Q: What surface of the target does this binder cover?

A: The target is a pyridoxamine 5'-phosphate oxidase N-terminal domain-containing protein from Acidobacteriota. The covered surface spans an early helix and its flanking loops, a strand leading into a pair of cysteines, and a helix near the C-terminus.

Q: Here is the target sequence: MSKSLGDHLNDDLCRRLSGENLQPSADKVVLLATVDDRGRPHPAMLSYFEVVARDCCNIRMATYKSSRTTENIRRNGKATISVIDERVAYYIKGSVRELKREMRCAPQNSKLNLRVEAVLADAANEEFEPGAYVSSGVTYHSPIRNEQLMKAREIINELLLDEDHGA

And here is the starting minibinder, 67 residues long: MKLEDFNYKAEKLEKGQFRALFLDKEGFIYAFVLLDKDGKPISVGRLSEEISKEEAERIAREAFEKR

Backbone model:
């Protein structure tokens, strides 16, 4: 059963998507859904170091610049982020704009900003399933995880630091 | 240590949120603090051990008070 939490991230989501605690979240992923040119959902997985909330209204993302996901975003800007982990399931809906086609630290990635428009919390119906809860989220294994974690700090840096645009 | 001893970037954000980004000599973030509209910490990230969580929070609050 989904319940609206409003048009901005709550404190739990701000913390979960803050870029802190990279080691505990190193193998965890969020799910990203975009809309393809036929109007169908197109899913992707992003690591927690590729999805960082700047504030409760704005989420920065690093996606492959040539991916179908990024092409859909450039076309229509619609996306949903799903944050599912032990005891939580959040769906964050918003409009996405490309900030940079190529990130300096990772030229294969585009830098995007999702403006939060709606946040849903999904939970078991206590009347039908008292005590039910999400037992775990999705984890992702990579044999190059140490290399990815070194790059993750650079990605988080570039996602959180805006270039001066007032020149 | 005092606020002026740190290289940091302060950002006024939406819904009254405030962020302090602590930067090393190369300009890389090594810690960051997100505060709510009242200056209470929401999250504290550390990418190194250069600053304790408690000190990052204290310095970020100083930046918030001078905003």
């Amino acid at each position: 059963m989904s319940k609206s939490l409003g048009d901005h991230l709550n404190d739990d989501l701000c913390r979960r998507l803050s870029g802190e605690n990279l080691q505990p979240s190193a193998d965890k992923v969020v799910l990203l859904a975009t809309v393809d040119d036929r109007g169908r959902p197109h899913p992707a997985m992003l690591s927690y170091f590729e999805v960082v909330a700047r504030d409760c209204c704005n989420i920065r993302m690093a996606t492959y610049k040539s991916s179908r996901t990024t092409e859909n975003i450039r076309r229509n800007g619609k996306a949903t982020i799903s944050v599912i982990d032990e005891r939580v399931a959040y769906y964050i809906k918003g409009s996405v704009r490309e900030l940079k086609r190529e990130m300096r630290c990772a030229p294969q990635n585009s830098k995007l900003n999702l403006r939060v428009e709606a946040v849903l919390a999904d939970a078991a119906n206590e009347e039908f399933e008292p005590g039910a809860y999400v037992s775990s989220g999705v984890t992702y294994h990579s044999p190059i995880r140490n290399e990815q974690l070194m790059k993750a700090r650079e990605i988080i840096n570039e996602l959180l630091l805006d270039e001066d645009h007032g020149a | 240590m005092k606020l002026e001893d740190f290289n940091y970037k302060a950002e006024k954000l939406e819904k009254g949120q405030f962020r302090a980004l602590f930067l090393d000599k190369e300009g890389f973030i090594y810690a960051f603090v997100l505060l709510d509209k009242d200056g209470k910490p929401i999250s504290v990230g550390r990418l190194s051990e250069e600053i304790s969580k408690e000190e990052a929070e204290r310095i970020a609050r100083e930046a918030f008070e001078k905003r």

What kind of evidence is there?

A: All the structures and outcomes here are computed predictions, with no experimental measurement behind them. Each trial makes substitutions in the binder and is compared with the current lead, the best design up to that point.

Q: What does p.Glu11Met/p.Arg19Leu/p.Leu47Phe do to the starting design?

A: Binder Glu11 forms a salt bridge with target Arg54, binder Arg19 lies against that same arginine, and binder Leu47 meets target Arg153. The modelled interaction gets much weaker. No reliable binding pose emerges; losing the charge pair may contribute, but the substitutions cannot be separated.

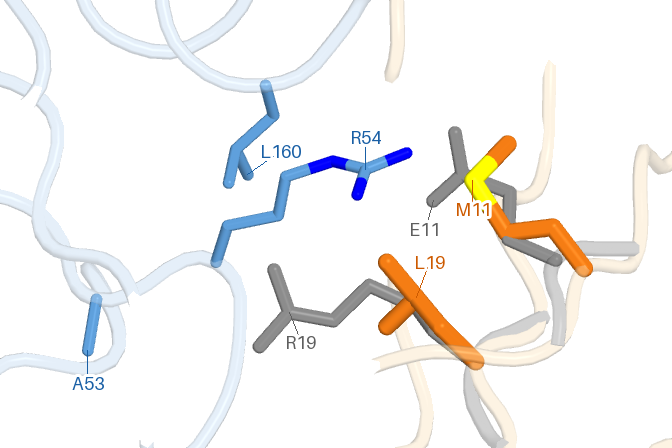
p.Arg19Leu and p.Glu11Met overlaid on the starting pose near target Ala53, Arg54 and Leu160, with old side chains gray, new ones orange and target residues blue. Here and below, any dashes link polar atoms that lie close in one sampled model; the description keeps to bonds found in a majority of the models.

Q: And p.Ile42Leu?

A: Ile42, on the binder's fourth strand, rests against target Asp11. The modelled interaction weakens. Leucine still reaches Asp11, but binder Glu14 loses a backbone hydrogen bond to target Asp55. The local contacts don't explain the decline.

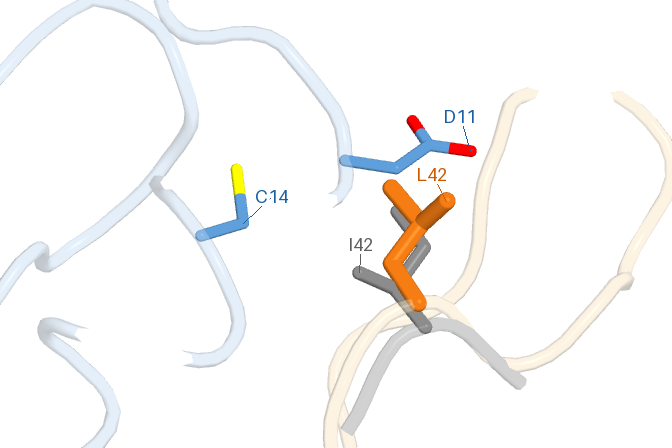
p.Ile42Leu beside target Asp11 and Cys14.

Q: What about p.Phe32Met?

A: Phe32, on the third strand, touches target Gly19 and Leu160. The modelled interaction gets stronger, making this the current lead. Methionine keeps the Leu160 contact, while binder Asp24 gains a salt bridge and Ile29 a backbone hydrogen bond, both to target Arg153. Backbone bonds to target Asp55 and Glu20 disappear. A flexible hydrophobic chain may let the sheet settle better than a rigid ring does.

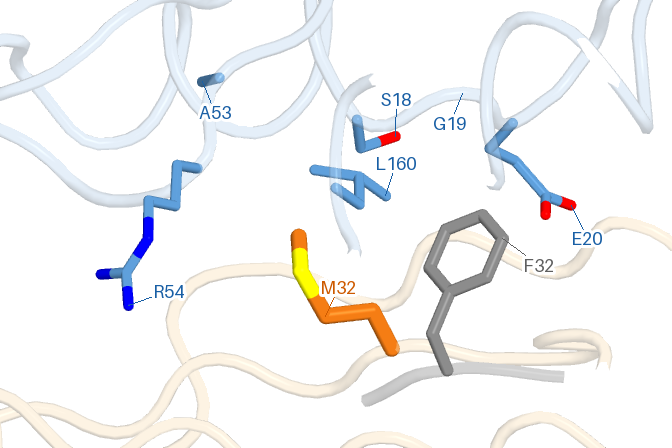
p.Phe32Met among target Ser18, Gly19, Glu20, Ala53, Arg54 and Leu160.

Q: With Met32 in place, how does p.Ala20Val/p.Ile42Val fare?

A: Ala20, on the second strand, has no steady target contact, while Ile42 touches target Asp11 and Cys14. The result is a much weaker modelled interaction. Neither position changes partners, though binder Arg19 leaves target Arg54 and binder Leu34 leaves target Asp55. The sheet may sit differently, but neither valine can be singled out.

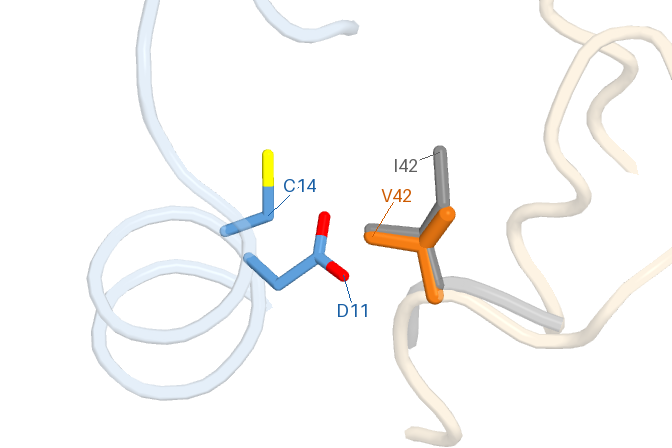
p.Ile42Val beside target Asp11 and Cys14.

Q: What happens with p.Arg19Leu/p.Ile29Val?

A: Arg19 lies against target Arg54 and hydrogen-bonds to the backbone of target Leu160. Ile29, in a loop, contacts target Arg153, Asn157, Leu160 and Leu161. The modelled interaction weakens sharply. The binder adopts a different pose, with Leu19 against target Arg153 and Val29 against target Glu154 and Asn157. One or both original residues probably help set its position along that helix.

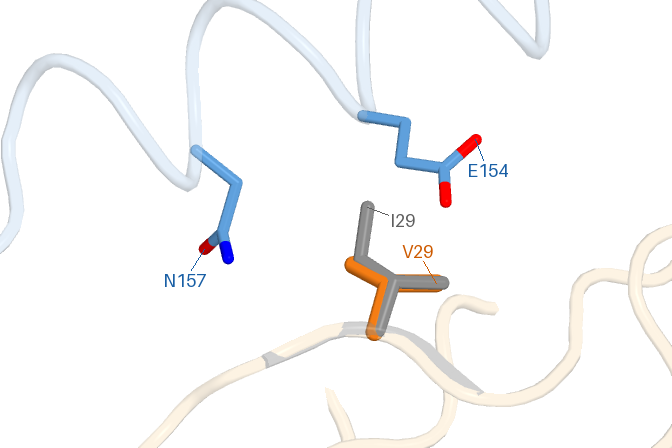
p.Ile29Val near target Glu154 and Asn157, with the earlier binder overlaid on the variant's pose.

Q: And p.Lys15Met/p.Gln17Arg/p.Val44Leu?

A: Lys15 pairs with target Asp7 and touches His8 and Cys57. Binder Gln17 hydrogen-bonds to the backbone of target Cys56, and binder Val44 grazes target Ser18 and Glu20. Here the modelled interaction is far weaker. No dependable pose is found, perhaps because methionine cannot keep the salt bridge and arginine fits glutamine's site poorly.

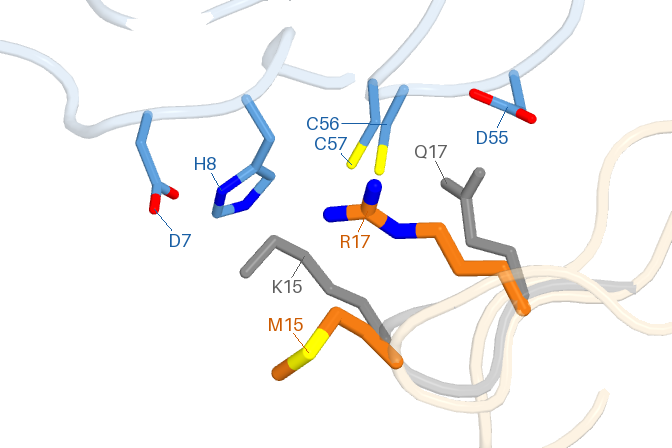
p.Gln17Arg and p.Lys15Met overlaid on the lead's pose near target Asp7, His8, Asp55, Cys56 and Cys57.

Q: What does p.Asp24Tyr/p.Glu50Asp do?

A: Both original loop residues form salt bridges with target Arg153. The modelled interaction becomes much weaker, and the binder's placement is uncertain. Removing one carboxylate and shortening the other's reach could spoil that pairing, as could tyrosine's bulk.

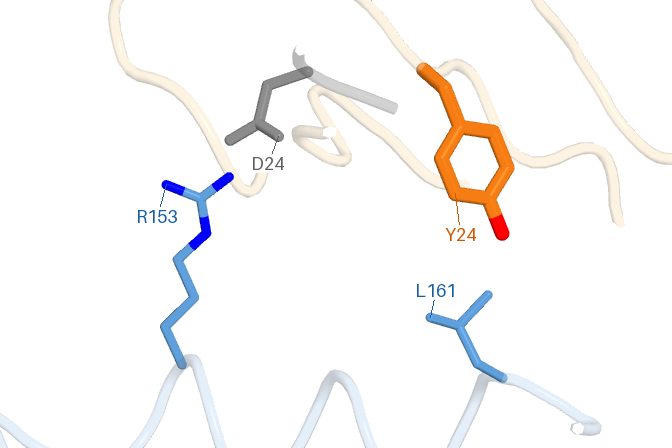
p.Asp24Tyr overlaid on the lead's pose near target Arg153 and Leu161.

Q: How about p.Tyr30Glu alone?

A: Tyr30, on the third strand, only brushes target Arg153. Replacing it greatly weakens the modelled interaction. Glutamate finds no steady partner, and neighbouring binder Ile29 loses its backbone hydrogen bond to Arg153. That suggests an indirect effect, which may depend on the surrounding sequence.

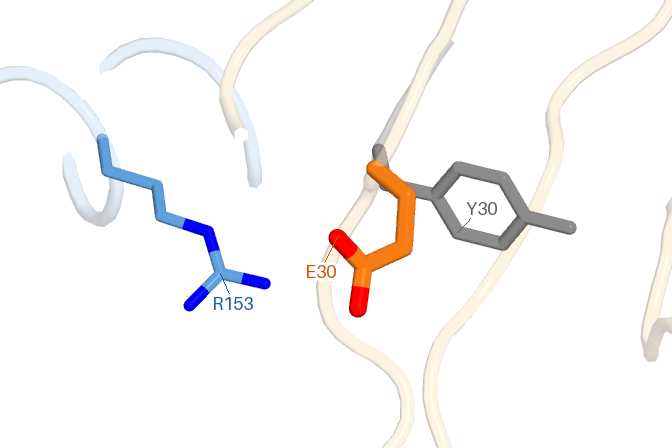
p.Tyr30Glu near target Arg153.

Q: And p.Glu14Trp/p.Gly27Thr/p.Ile29Trp?

A: Glu14 touches target Cys57 and pairs with Arg115. Binder Gly27 skims target Asn157 and Leu161, where binder Ile29 also sits. The modelled interaction gets far weaker, with no trustworthy pose. Crowding in the loop and the missing negative charge are both plausible causes.

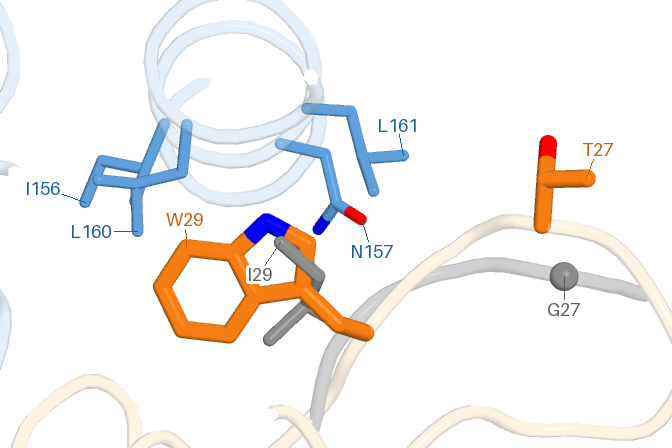
p.Ile29Trp and p.Gly27Thr overlaid on the lead's pose near target Ile156, Asn157, Leu160 and Leu161.

Q: What comes of p.Glu11Gln/p.Ile42Gln?

A: Glu11 pairs with target Arg54, though it also lies near the like-charged Asp162. Binder Ile42 touches target Asp11 and Cys14. A much weaker modelled interaction follows. Gln11 hydrogen-bonds to the backbone of target Leu160, and Gln42 to target Asp11. These bonds apparently fail to repay the lost salt bridge and packing, and binder Glu50 also loses its pairing with target Arg153.

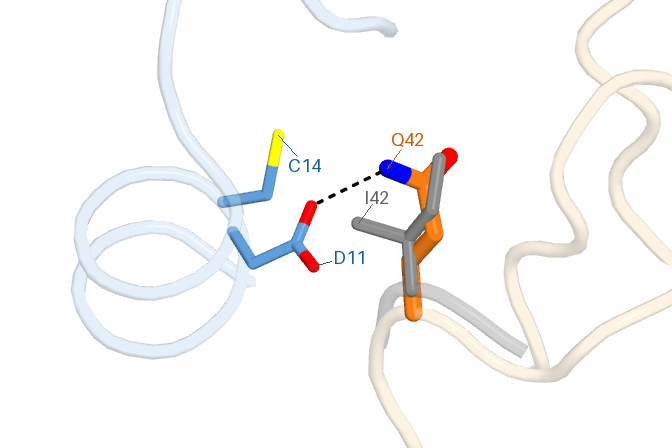
p.Ile42Gln beside target Asp11 and Cys14.

Q: What about p.Phe28Lys/p.Ile42Val?

A: Phe28, in a loop, rests on target Asn157, and Ile42 on target Asp11 and Cys14. The modelled interaction strengthens, and both substitutions join the current lead. Lys28 only grazes Asn157, while Val42 keeps the same partners. Binder Arg19 gains a salt bridge to target Asp162, as binder Asp24 loses its own to target Arg153. Lysine may suit this loop better than an aromatic ring, but it is never tried alone, and Val42 also appears in an earlier, unfavorable pair.

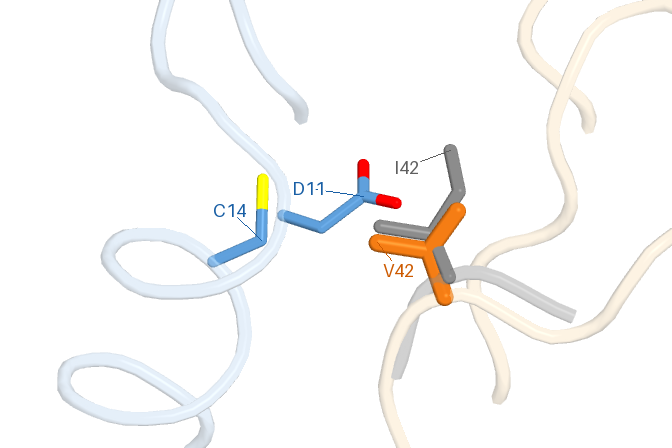
p.Ile42Val with target Asp11 and Cys14.

Q: On that lead, what does p.Lys12Glu/p.Tyr30Glu do?

A: Neither strand residue has a steady target contact at this point. The modelled interaction is essentially unchanged, so the current lead stays. Neither glutamate engages the target, although binder Arg46 gains packing against target Glu20. The earlier cost of Glu30 therefore seems to depend on context.

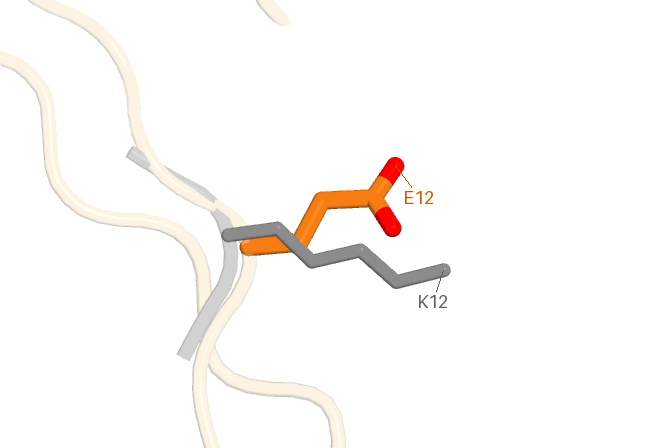
p.Lys12Glu, with no target residue close enough to draw.

Q: And p.Leu34Phe/p.Arg46Leu/p.Lys53Leu?

A: Leu34, on the third strand, touches target Cys14 and Asp55. Arg46 on the binder's fourth strand and Lys53 on its helix both form salt bridges with target Glu20. The modelled interaction weakens greatly, leaving no well-defined pose. Leucines cannot complement Glu20's charge, and phenylalanine may be too large for its site.

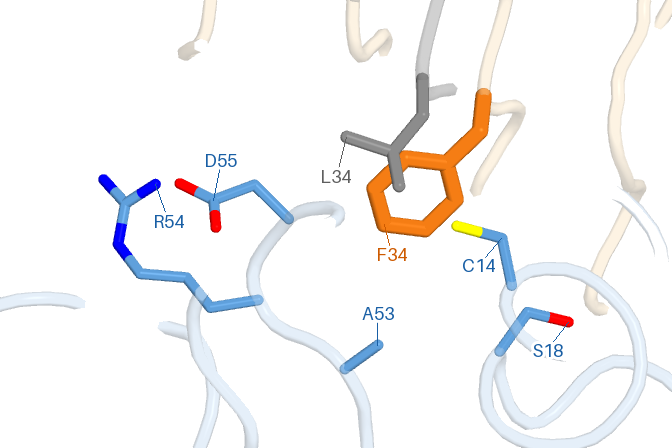
p.Leu34Phe among target Cys14, Ser18, Ala53, Arg54 and Asp55.

Q: How does p.Lys15Thr/p.Ile29Leu/p.Ser43Tyr fare?

A: Lys15 reaches target Asp7, His8, Cys56 and Cys57. Binder Ile29 meets target Asn157, Leu160 and Leu161, and binder Ser43 touches target Cys14 and Arg15. The modelled interaction comes out much weaker. Leu29 preserves its position's contacts, but Thr15 keeps only Cys57, and Tyr43 trades Arg15 for target Ser18. Binder Glu14 also switches from target Arg115 to Arg54, which binder Glu11 releases. Disrupted charge pairing is a plausible cause.

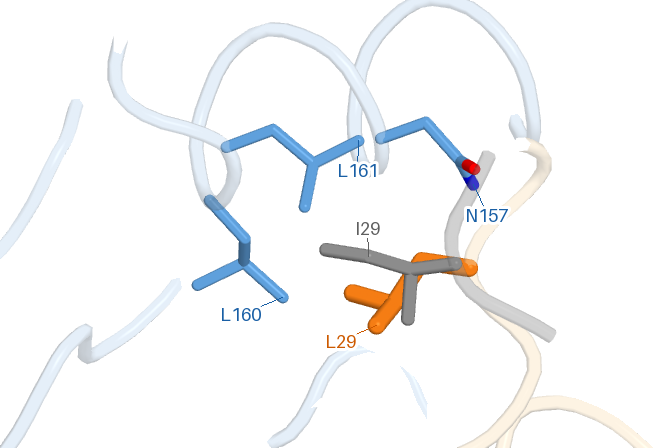
p.Ile29Leu beside target Asn157, Leu160 and Leu161.

Q: What happens with p.Lys12Glu/p.Ala20Val/p.Tyr30Glu?

A: None of these strand residues steadily touches the target. The modelled interaction gets stronger, and all three substitutions enter the current lead. Glu30 just brushes target Arg153, while Glu12 and Val20 have no steady partners. Since the glutamates together were neutral, Val20 appears to make the difference in this background. Contacts don't explain it, though valine's preference for strands might steady the binder's sheet.

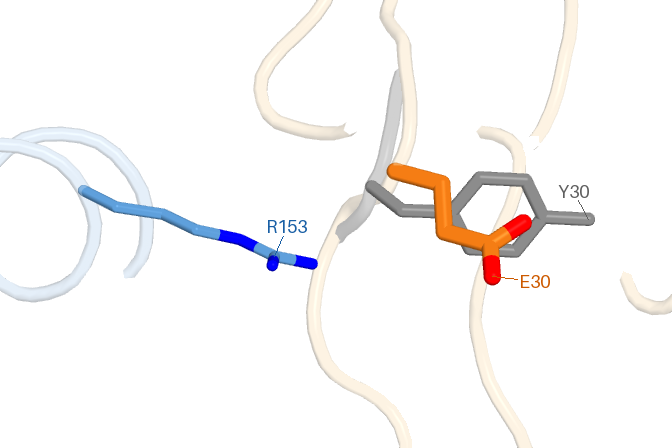
p.Tyr30Glu beside target Arg153.

Q: From there, what about p.Glu14Asn/p.Arg46Tyr?

A: Glu14 touches target Cys57 and pairs with Arg115. Binder Arg46 holds target Glu20 through a salt bridge and a backbone hydrogen bond. The modelled interaction is far weaker. Asn14 bonds to target Asp55, and Tyr46 reaches target Gly19, Arg153 and Ile156. These contacts seem a poor exchange for the salt bridges, and binder Lys15 loses target Asp7 as well.

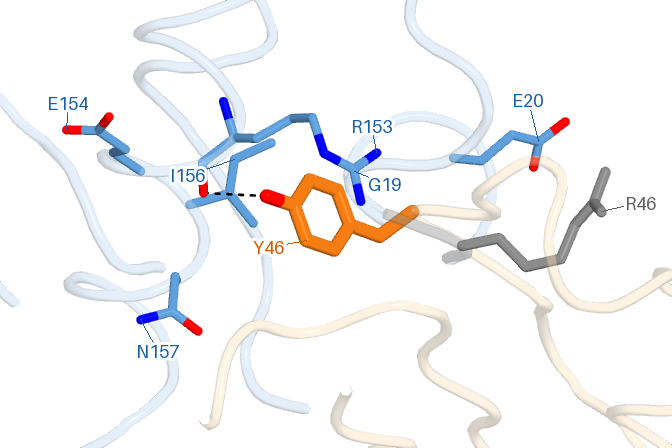
p.Arg46Tyr among target Gly19, Glu20, Arg153, Glu154, Ile156 and Asn157.

Q: And p.Gln17Phe/p.Arg46Tyr?

A: Gln17 hydrogen-bonds to the backbone of target Cys56, and Arg46 pairs with target Glu20. Again the modelled interaction gets much weaker. Phe17 touches target His8 and Cys56 without that bond, and Tyr46 turns to target Arg153 and Ile156. Losing the Glu20 pairing is a suspect shared with the previous trial, although Tyr46 is never tried alone.

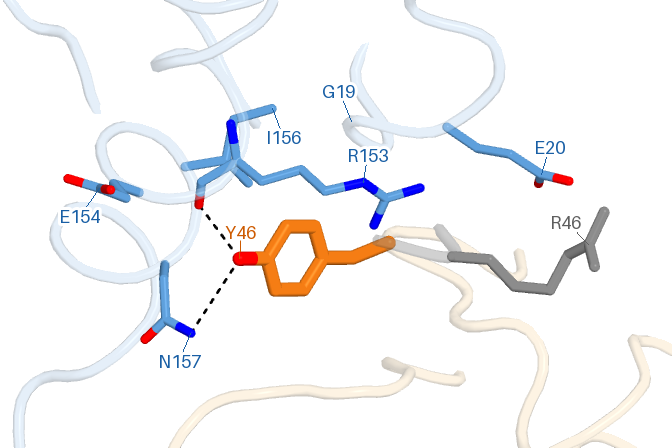
p.Arg46Tyr with target Gly19, Glu20, Arg153, Glu154, Ile156 and Asn157.

Q: What does p.Glu14Thr/p.Arg19Ala/p.Leu21Asp do?

A: Glu14 pairs with target Arg115, Arg19 spans target Arg54 and Leu160, and binder Leu21 lightly touches target Leu160 and Leu161. The modelled interaction weakens steeply, and no convincing pose remains. Shorter side chains probably forfeit the polar contacts, while aspartate puts a charge beside hydrophobic leucines.

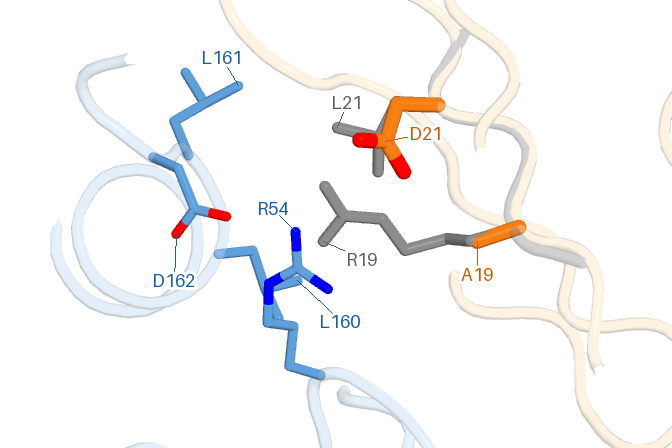
p.Arg19Ala and p.Leu21Asp overlaid on the lead's pose near target Arg54, Leu160, Leu161 and Asp162.

Q: And p.Leu13Arg?

A: Leu13, on the first strand, lies against target Asp55. This substitution alone makes the modelled interaction much weaker. The binder cannot be placed reliably. Although arginine could in principle pair with aspartate, its length or repulsion from nearby target Arg54 may outweigh that attraction.

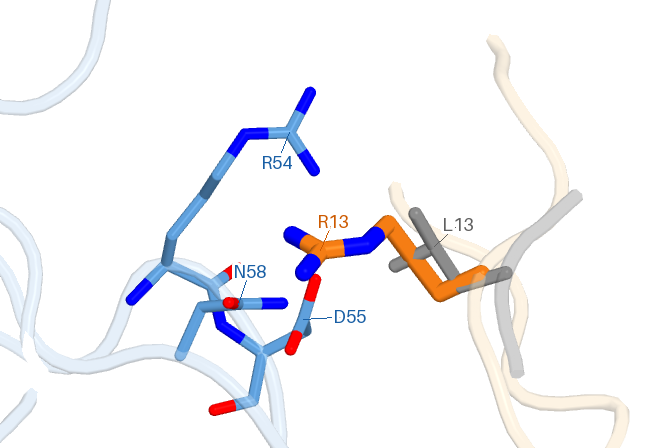
p.Leu13Arg overlaid on the lead's pose near target Arg54, Asp55 and Asn58.

Q: Which design is best overall?

A: It carries p.Lys12Glu/p.Ala20Val/p.Phe28Lys/p.Tyr30Glu/p.Phe32Met/p.Ile42Val. Its modelled interaction is much stronger than the starting design's, and its interface is predicted with confidence.

Its sequence is: MKLEDFNYKAEELEKGQFRVLFLDKEGKIEAMVLLDKDGKPVSVGRLSEEISKEEAERIAREAFEKR

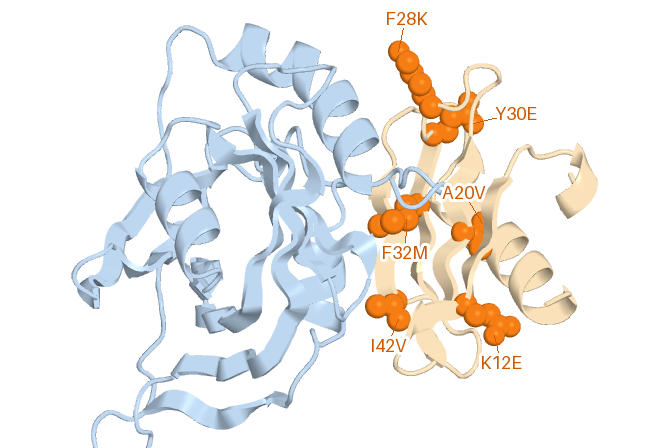
The whole final complex, with the target pale blue, the binder pale orange and side chains that differ from the start as orange spheres.

Q: So what does this target want from a binder?

A: The predictions favor moderately sized, nonaromatic hydrophobic side chains at the packing positions. Binder Leu13 meets target Asp55, Ile29 covers target Asn157, Leu160 and Leu161, and binder Met32 also meets Leu160. Binder Leu34 and Val42 share target Cys14, while binder Leu47 lies on target Arg153 and Ile156.

Around these, they favor complementary charges, pairing binder Glu11, Glu14, Lys15 and Arg46 with target Arg54, Arg115, Asp7 and Glu20, respectively. Binder Gln17 and Arg19 supply hydrogen bonds to the target backbone at Cys56 and Leu160.

They disfavor arginine at binder position 13 and leucine at 42, each tried alone. Combined substitutions argue, less specifically, against removing the charge pairs or adding large rings at the interface, even when new contacts appear. Binder Val20, Glu30 and Val42 occur in both weaker and stronger modelled interactions, so the predictions support them only in a suitable surrounding sequence.